Student: The target is the bacterial HicB-like antitoxin of toxin-antitoxin system domain-containing protein.

Target sequence: MLFTVIVSKEDNWYIAKCVENSVASQGKTIEEAIANLKETLELYYEGEEIQKPQMPPLITTIEVAV

Starting nanobody, numbered sequentially: QVQLVESGGGLVQPGGSLRLSCAASGFTIRFIIMGWYRQAPGKQRELVARFVNEDATKYADSVKGRFTISGDNAKNTVYLQMNSLKPEDTAVYYCNARGPPSHFGGDKGEYWGQGTQVTVSS

The two are predicted to dock like this:
């Protein structure tokens, strides 16, 4: 099952957040933060009946003159 | 060192309320699956409520609408507000933490508190 992840930086940590359920994790590198999030998601759904997400979000960026 | 300390248990009449607290130390609860479990005499330990990141909650069917799990990242503390208590809620309530071992700074990915007794009786 695919999940959507947004990575941000807080101080010296990268924060990986799952968009579909708001589960989050952290790491010193982007790769570490994503790996920790994956492990946390696996624990979060352990022994659960998983509800399928509707449709993966479409993600883009826009430029605004500011 | 990882430590989970429960408090707030006690004796209460049916229909009453209690608020349990779980103070965590040695790790930050923000990225950890925090939960409350309970075990009545002669029964298996069961999930009551859990969440992560002050969100992503799940409740046992038997407590939905009566119990609320919440957290305060600044105090590194998790709460269980228990309303409309019934004799069937009588149990030892345990705080639980699960997550990547690195988030606890060691080899283990799961920790338990010592438990706090909740007794609902006339």
């Amino acid at each position: 099952m695919l999940f959507t992840v947004i990575v941000s930086k807080e101080d010296n940590w990268y924060i990986a957040k799952c968009v579909e359920n708001s589960v989050a994790s952290q790491g010193k590198t982007i790769e570490e933060a994503i790996a920790n999030l994956k492990e946390t998601l696996e624990l979060y759904y352990e022994g659960e009946e998983i509800q399928k997400p509707q449709m993966p979000p479409l993600i883009t960026t826009i430029e605004v003159a500011v | 060192q990882v430590q989970l300390v429960e408090s707030g248990g006690g004796l209460v009449q049916p229909g009453g309320s209690l608020r349990l607290s779980c103070a965590a130390s040695g790790f930050t609860i923000r990225f950890i699956i925090m939960g409350w479990y309970r075990q009545a005499p002669g029964k298996q330990r069961e999930l009551v409520a859990r969440f992560v990141n002050e969100d992503a909650t799940k409740y046992a069917d038997s407590v939905k609408g009566r119990f609320t799990i919440s957290g305060d990242n600044a105090k590194n503390t998790v709460y269980l507000q228990m309303n409309s208590l019934k004799p069937e809620d009588t149990a030892v309530y345990y705080c639980n933490a699960r997550g990547p071992p690195s988030h606890f700074g060691g080899d283990k990915g799961e920790y338990w508190g010592q438990g706090t007794q909740v007794t609902v009786s006339s």

All structures and binding effects here come from computation rather than measurement.

What happens if the nanobody changes phenylalanine 31 to leucine, valine 52 to isoleucine and serine 102 to tyrosine?

Tutor: This mutant is predicted to bind far more weakly. Originally, Phe31 in CDR1 covers the target's Ile15 and Ala24 through Gln26, Val52 in CDR2 meets its Val23, and Ser102 in CDR3 grazes its Asn36. The mutant has no reliable pose, so the cause is unclear. The starting design remains the parent.

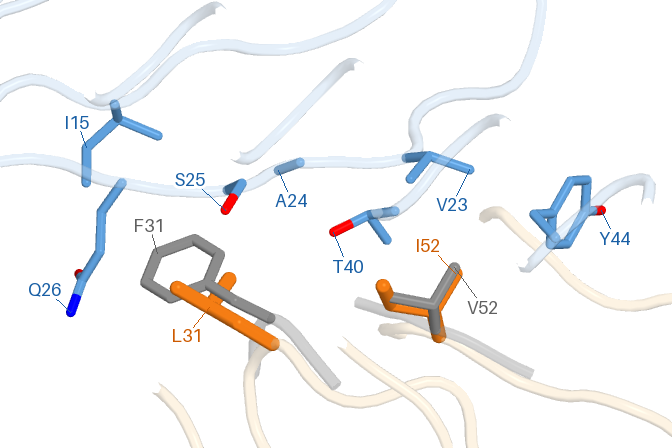
Phenylalanine 31 to leucine and valine 52 to isoleucine near target Ile15 and Val23 through Gln26, with old side chains gray, new ones orange and target residues blue. In every panel, a dashed line is a polar contact in that particular model; the text counts only contacts that most of the models share.

Student: What about histidine 103 to phenylalanine, in CDR3?

Tutor: That is a predicted gain, making this the new parent. His103 hydrogen-bonds to target Ser25 and touches Gln26 and Asn36, while Phe103 keeps only Asn36. Elsewhere, binder Asp55 gains a salt bridge to target Lys17, though binder Asn53 loses a hydrogen bond. Perhaps a nonpolar ring is cheaper to bury here than histidine, which must shed water.

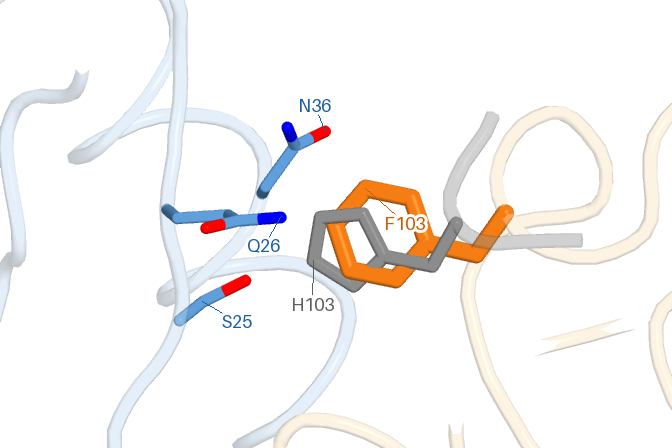
Histidine 103 to phenylalanine, with target Ser25, Gln26 and Asn36.

Student: And arginine 98 to lysine, glycine 99 to leucine and proline 100 to methionine?

Tutor: These CDR3 substitutions are expected to reduce affinity greatly, so the parent stays. Lys98 lacks the arginine's salt bridge to target Glu46, and Leu99 makes no lasting contact. Met100 adds target Thr40 to the proline's Asn36 and Glu39, but binder Ala56 loses hold of target Tyr44. The bulkier loop may sit differently, though no single substitution can be blamed.

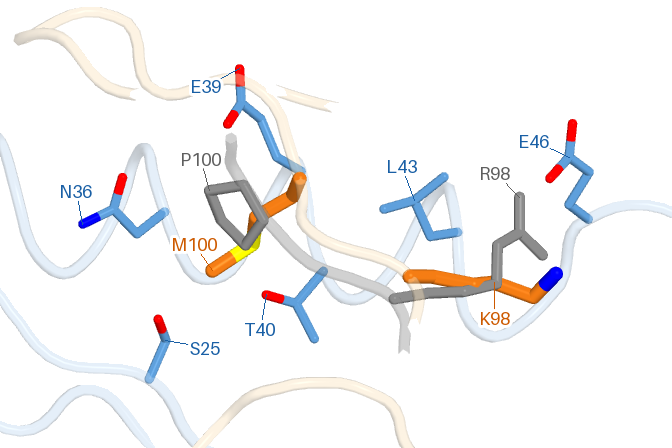
Proline 100 to methionine and arginine 98 to lysine, with target Asn36, Glu39, Thr40, Leu43 and Glu46.

Student: How about phenylalanine 31 to valine, isoleucine 33 to leucine and proline 100 to tyrosine?

Tutor: A large predicted loss, with no dependable pose. In the parent, which stays, Phe31 lies across the target's strands, Ile33 meets its helical Thr40, Leu43 and Tyr44, and Pro100 rests on the same helix. Reshaping all these contacts at once may spoil the fit.

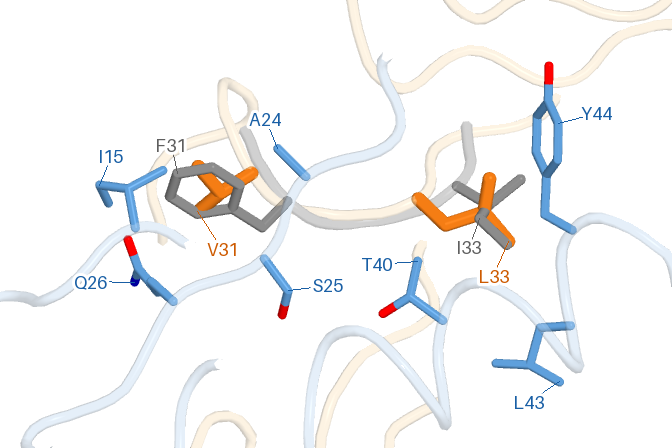
Phenylalanine 31 to valine and isoleucine 33 to leucine, with target Ile15, Ala24 through Gln26, Thr40, Leu43 and Tyr44.

Student: What of phenylalanine 31 to leucine, arginine 50 to tyrosine and proline 101 to arginine?

Tutor: The mutant is predicted to bind more weakly and is set aside. Leu31 falls short of target Ile15. In CDR2, Tyr50 preserves the arginine's hydrogen bond to the target's Tyr44 backbone but, being neutral, cannot form its salt bridge to Glu48. Position 101 only brushes the target either way. Lost reach and lost charge are both plausible causes.

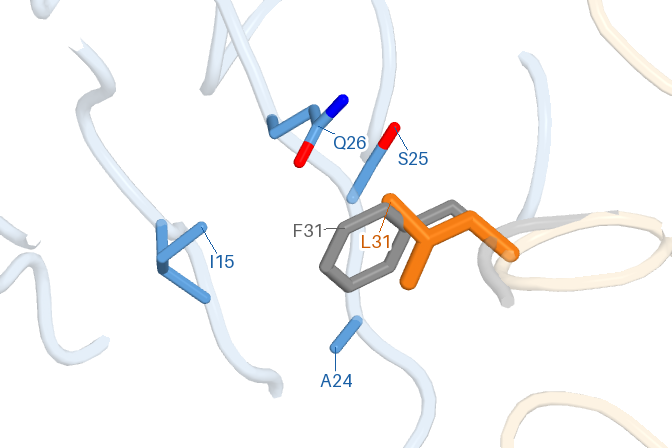
Phenylalanine 31 to leucine, with target Ile15, Ala24, Ser25 and Gln26.

Student: What does asparagine 53 to methionine do?

Tutor: It is expected to reduce affinity, so Asn53 stays. This CDR2 residue sits against target Ala24, whereas methionine finds no stable partner, and binder Asp55 loses its salt bridge to target Lys17. A short polar side chain probably suits this strand better.

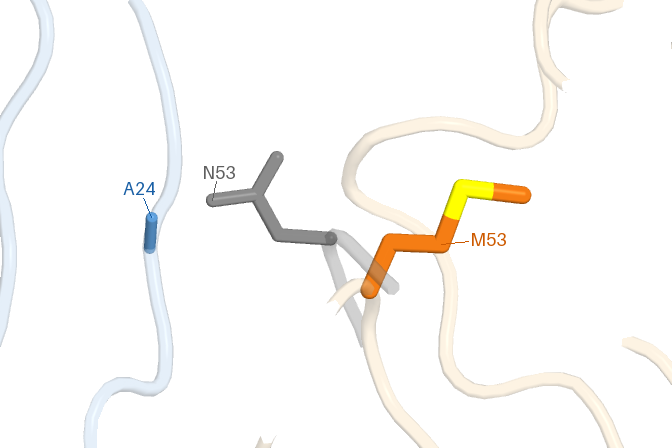
Asparagine 53 to methionine, with target Ala24.

Student: And valine 52 to leucine with lysine 58 to isoleucine?

Tutor: This CDR2 pair is predicted to bind more tightly and becomes the parent. Leu52 keeps target Val23 and extends to Thr40. Ile58 gives up the lysine's salt bridge to target Glu48 but still touches that residue and adds Tyr44. Binder Arg50, Asn53 and Thr57 gain hydrogen bonds to the target's backbone or through their own, while Asp55 and Ala56 lose polar contacts. Fuller hydrophobic packing may outweigh exposed charge pairs, though the credit cannot be divided.

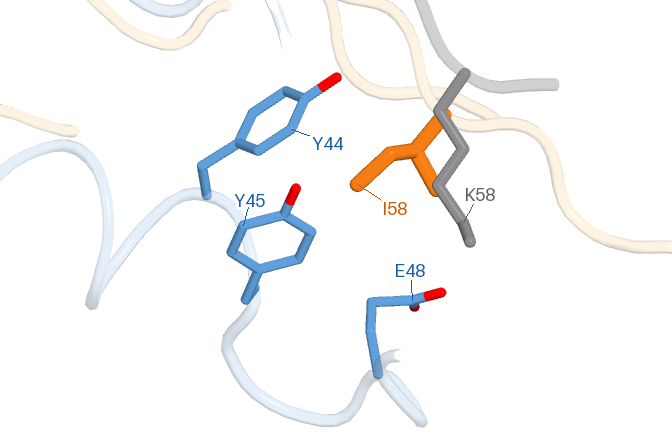
Lysine 58 to isoleucine, with target Tyr44, Tyr45 and Glu48.

Student: What about isoleucine 33 to serine and alanine 56 to threonine?

Tutor: Predicted affinity falls sharply, and no trustworthy complex emerges. Serine would put a small polar group against target Leu43 and Tyr44. Threonine might crowd the spot where Ala56, in CDR2, fits against target Ser22, Val23 and Tyr44. Either could be responsible, and the parent is kept.

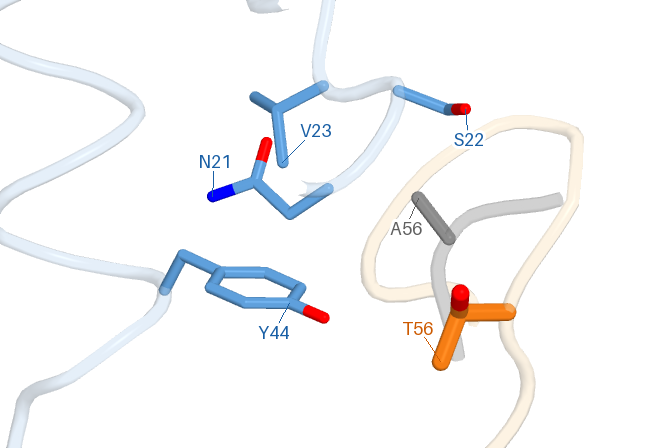
Alanine 56 to threonine, with target Asn21, Ser22, Val23 and Tyr44.

Student: How do proline 100 to alanine and proline 101 to valine fare?

Tutor: They give a predicted loss and are dropped. Ala100 only skims target Asn36 and Glu39, where the proline sits snugly, and position 101 stays marginal. Proline also restricts the backbone, so removing both may loosen CDR3.

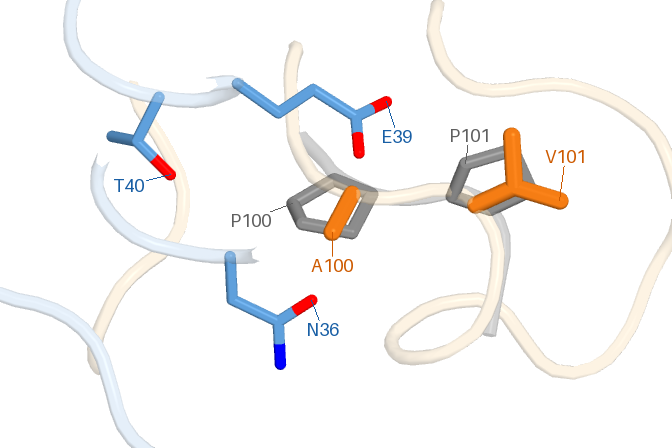
Proline 100 to alanine and proline 101 to valine, with target Asn36, Glu39 and Thr40.

Student: And leucine 52 to tyrosine, aspartate 55 to glutamate and arginine 98 to valine?

Tutor: The mutant is predicted to bind much more weakly, and cannot be placed with confidence. Tyrosine may be too large for Leu52's niche by target Val23 and Thr40, and valine cannot replace Arg98's salt bridge to target Glu46. Asp55 has little contact to lose. The parent stands.

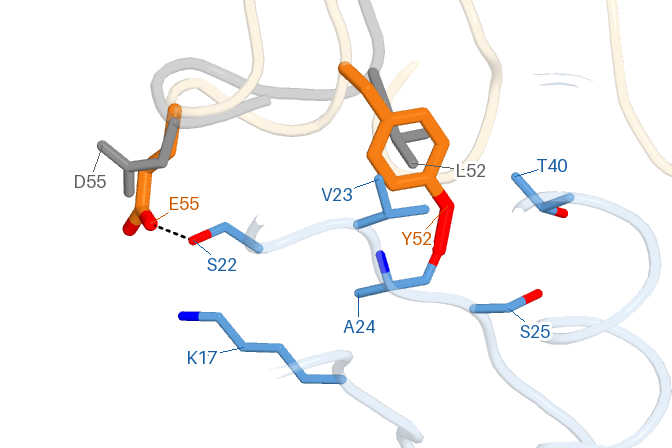
Leucine 52 to tyrosine and aspartate 55 to glutamate, with target Lys17, Ser22 through Ser25 and Thr40.

Student: What happens with phenylalanine 31 to tyrosine and isoleucine 58 back to lysine?

Tutor: Together they are expected to reduce affinity, so neither is kept. Tyr31 meets the same target residues as phenylalanine, and Lys58 restores the salt bridge to target Glu48 and adds Tyr45. However, binder Arg30 loses its salt bridge to target Glu10. That may matter, but the contacts do not fully explain the result.

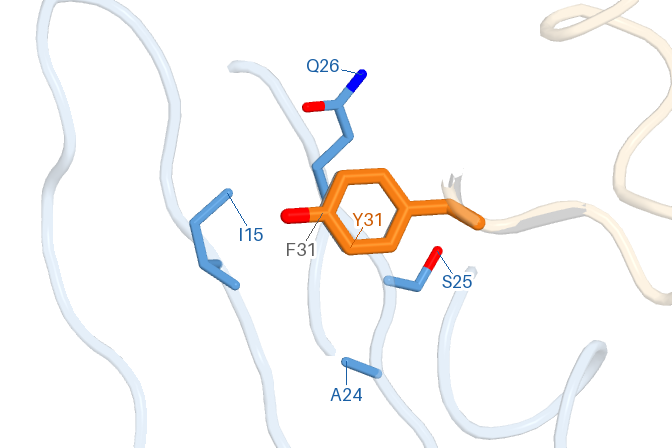
Phenylalanine 31 to tyrosine, with target Ile15, Ala24, Ser25 and Gln26.

Student: What about glycine 99 to alanine alone?

Tutor: Predicted binding is essentially unchanged. Both residues just brush target Leu43, so the added methyl group seems to fit without contributing much. The parent keeps its glycine.

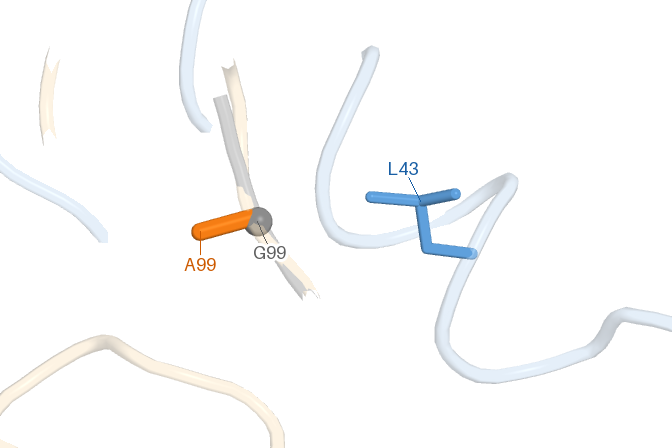
Glycine 99 to alanine, with target Leu43.

Student: And phenylalanine 31 to leucine with isoleucine 33 to methionine?

Tutor: The result is a large predicted loss, without a credible pose, and the parent stays. Leu31 allows a pose in an earlier mutant that retains Ile33, so long, flexible methionine may fit poorly against target Leu43 and Tyr44. The other differences between those mutants leave that uncertain.

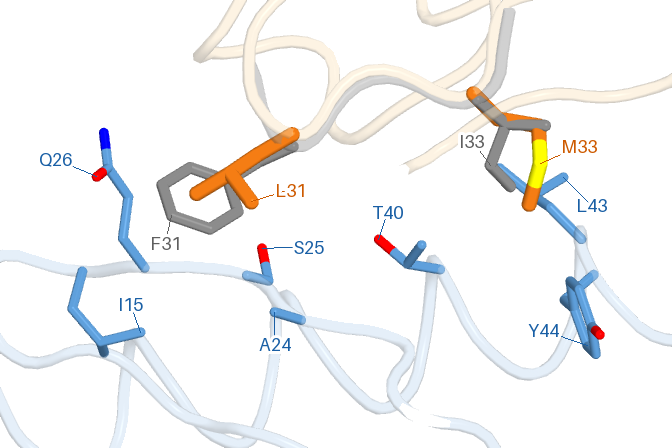
Phenylalanine 31 to leucine and isoleucine 33 to methionine, with target Ile15, Ala24 through Gln26, Thr40, Leu43 and Tyr44.

Student: How about leucine 52 back to valine, with arginine 98 to lysine?

Tutor: This mutant is predicted to bind more weakly and is not carried forward. Val52 retains target Val23 but no longer reaches Thr40. Lys98 only grazes target Leu43 and Glu46, without the salt bridge. Either loss could contribute, despite new contacts elsewhere.

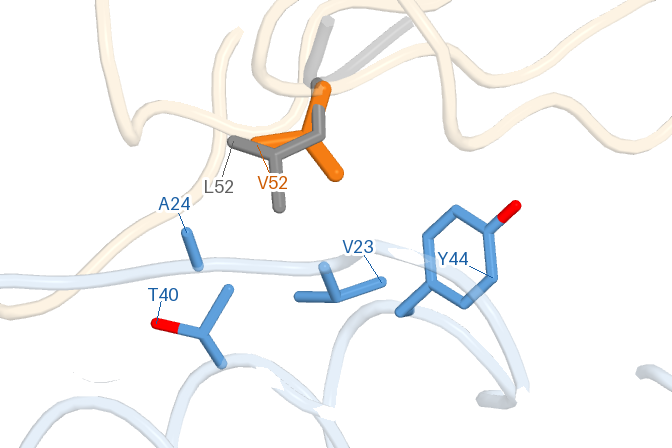
Leucine 52 to valine, with target Val23, Ala24, Thr40 and Tyr44.

Student: What of isoleucine 33 to valine, arginine 98 to lysine and glycine 99 to alanine?

Tutor: The combination is expected to enhance affinity and becomes the parent. Val33 lets go of target Thr40 but keeps Leu43 and Tyr44. Here Lys98 holds both Leu43 and the salt bridge to Glu46, so its fit seems to depend on its neighbors. Ala99 remains peripheral. Binder Arg50, Leu52 and Ile58 gain contact with target Glu46, Tyr44 and Tyr45, respectively. The smaller valine may let the helix settle closer, but its effect is not isolated.

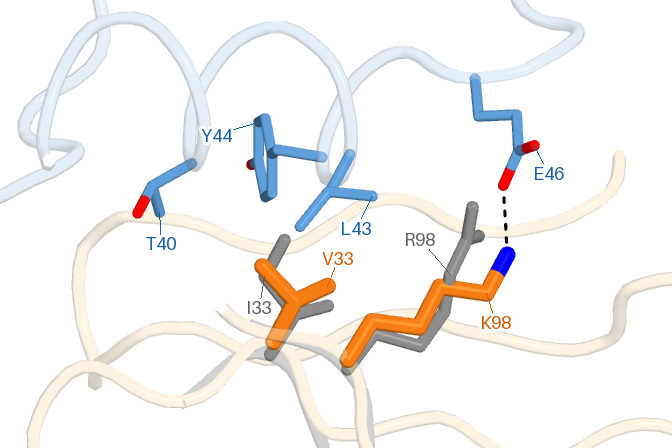
Isoleucine 33 to valine and arginine 98 to lysine, with target Thr40, Leu43, Tyr44 and Glu46.

Student: And aspartate 55 to threonine with proline 100 to valine?

Tutor: That is a predicted loss, leaving the parent in place. Position 55 hardly meets the target either way. Val100 keeps target Glu39 but loses Asn36, and binder Leu52 slips off target Tyr44. This again suggests that proline's ring helps seat the loop.

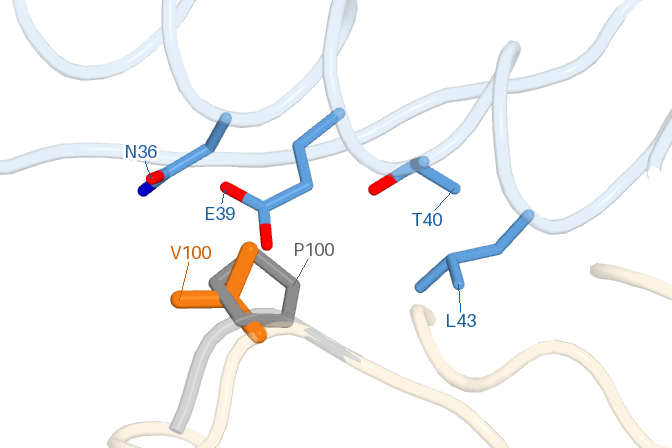
Proline 100 to valine, with target Asn36, Glu39, Thr40 and Leu43.

Student: What about leucine 52 to valine and isoleucine 58 to threonine?

Tutor: The mutant is predicted to bind far more weakly, so the parent stays. Val52 loses target Val23. Thr58 hydrogen-bonds to target Tyr44 but gives up isoleucine's packing against Tyr44 and Tyr45. New polar contacts, including a salt bridge from binder Arg50 to target Glu48, apparently cannot replace the hydrophobic cover.

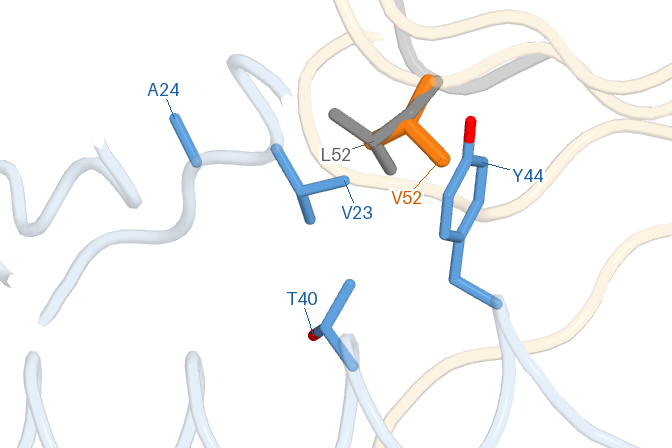
Leucine 52 to valine, with target Val23, Ala24, Thr40 and Tyr44.

Student: Which design is best overall?

Tutor: The current parent, with Val33, Leu52, Ile58, Lys98, Ala99 and Phe103. It has a confidently modelled interface and is predicted to bind far more tightly than the start.

Final sequence: QVQLVESGGGLVQPGGSLRLSCAASGFTIRFIVMGWYRQAPGKQRELVARFLNEDATIYADSVKGRFTISGDNAKNTVYLQMNSLKPEDTAVYYCNAKAPPSFFGGDKGEYWGQGTQVTVSS

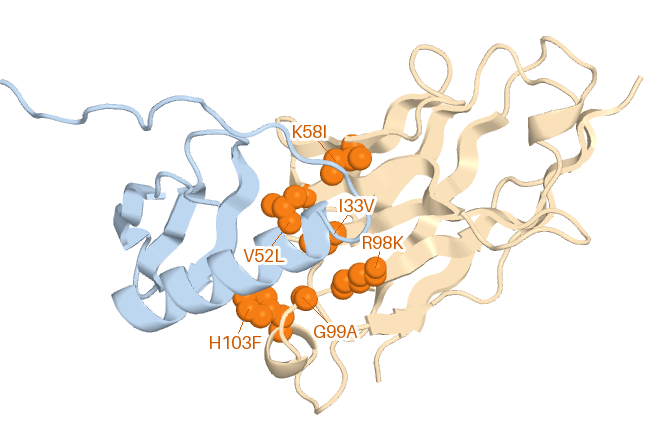
The final complex, with the target pale blue, the binder pale orange and side chains that differ from the start as orange spheres.

Student: What does this target want from a binder?

Tutor: The predictions favor closely fitted hydrophobic side chains around the target's Val23, Leu43, Tyr44 and Tyr45: valine at binder position 33, leucine at 52, alanine at 56 and isoleucine at 58. They favor phenylalanine at 31 across the target's strands, and proline at 100 and phenylalanine at 103 beside its Asn36.

Around that core, they favor positive charges at binder positions 30 and 98 for target Glu10 and Glu46, with binder Arg50 and Asn53 hydrogen-bonding to the target's backbone.

They disfavor shrinking Phe31 or Leu52, placing serine at 33 or threonine at 58, putting methionine at 53, and replacing Pro100. Most of these substitutions appear only in combinations, so their individual effects remain inferences.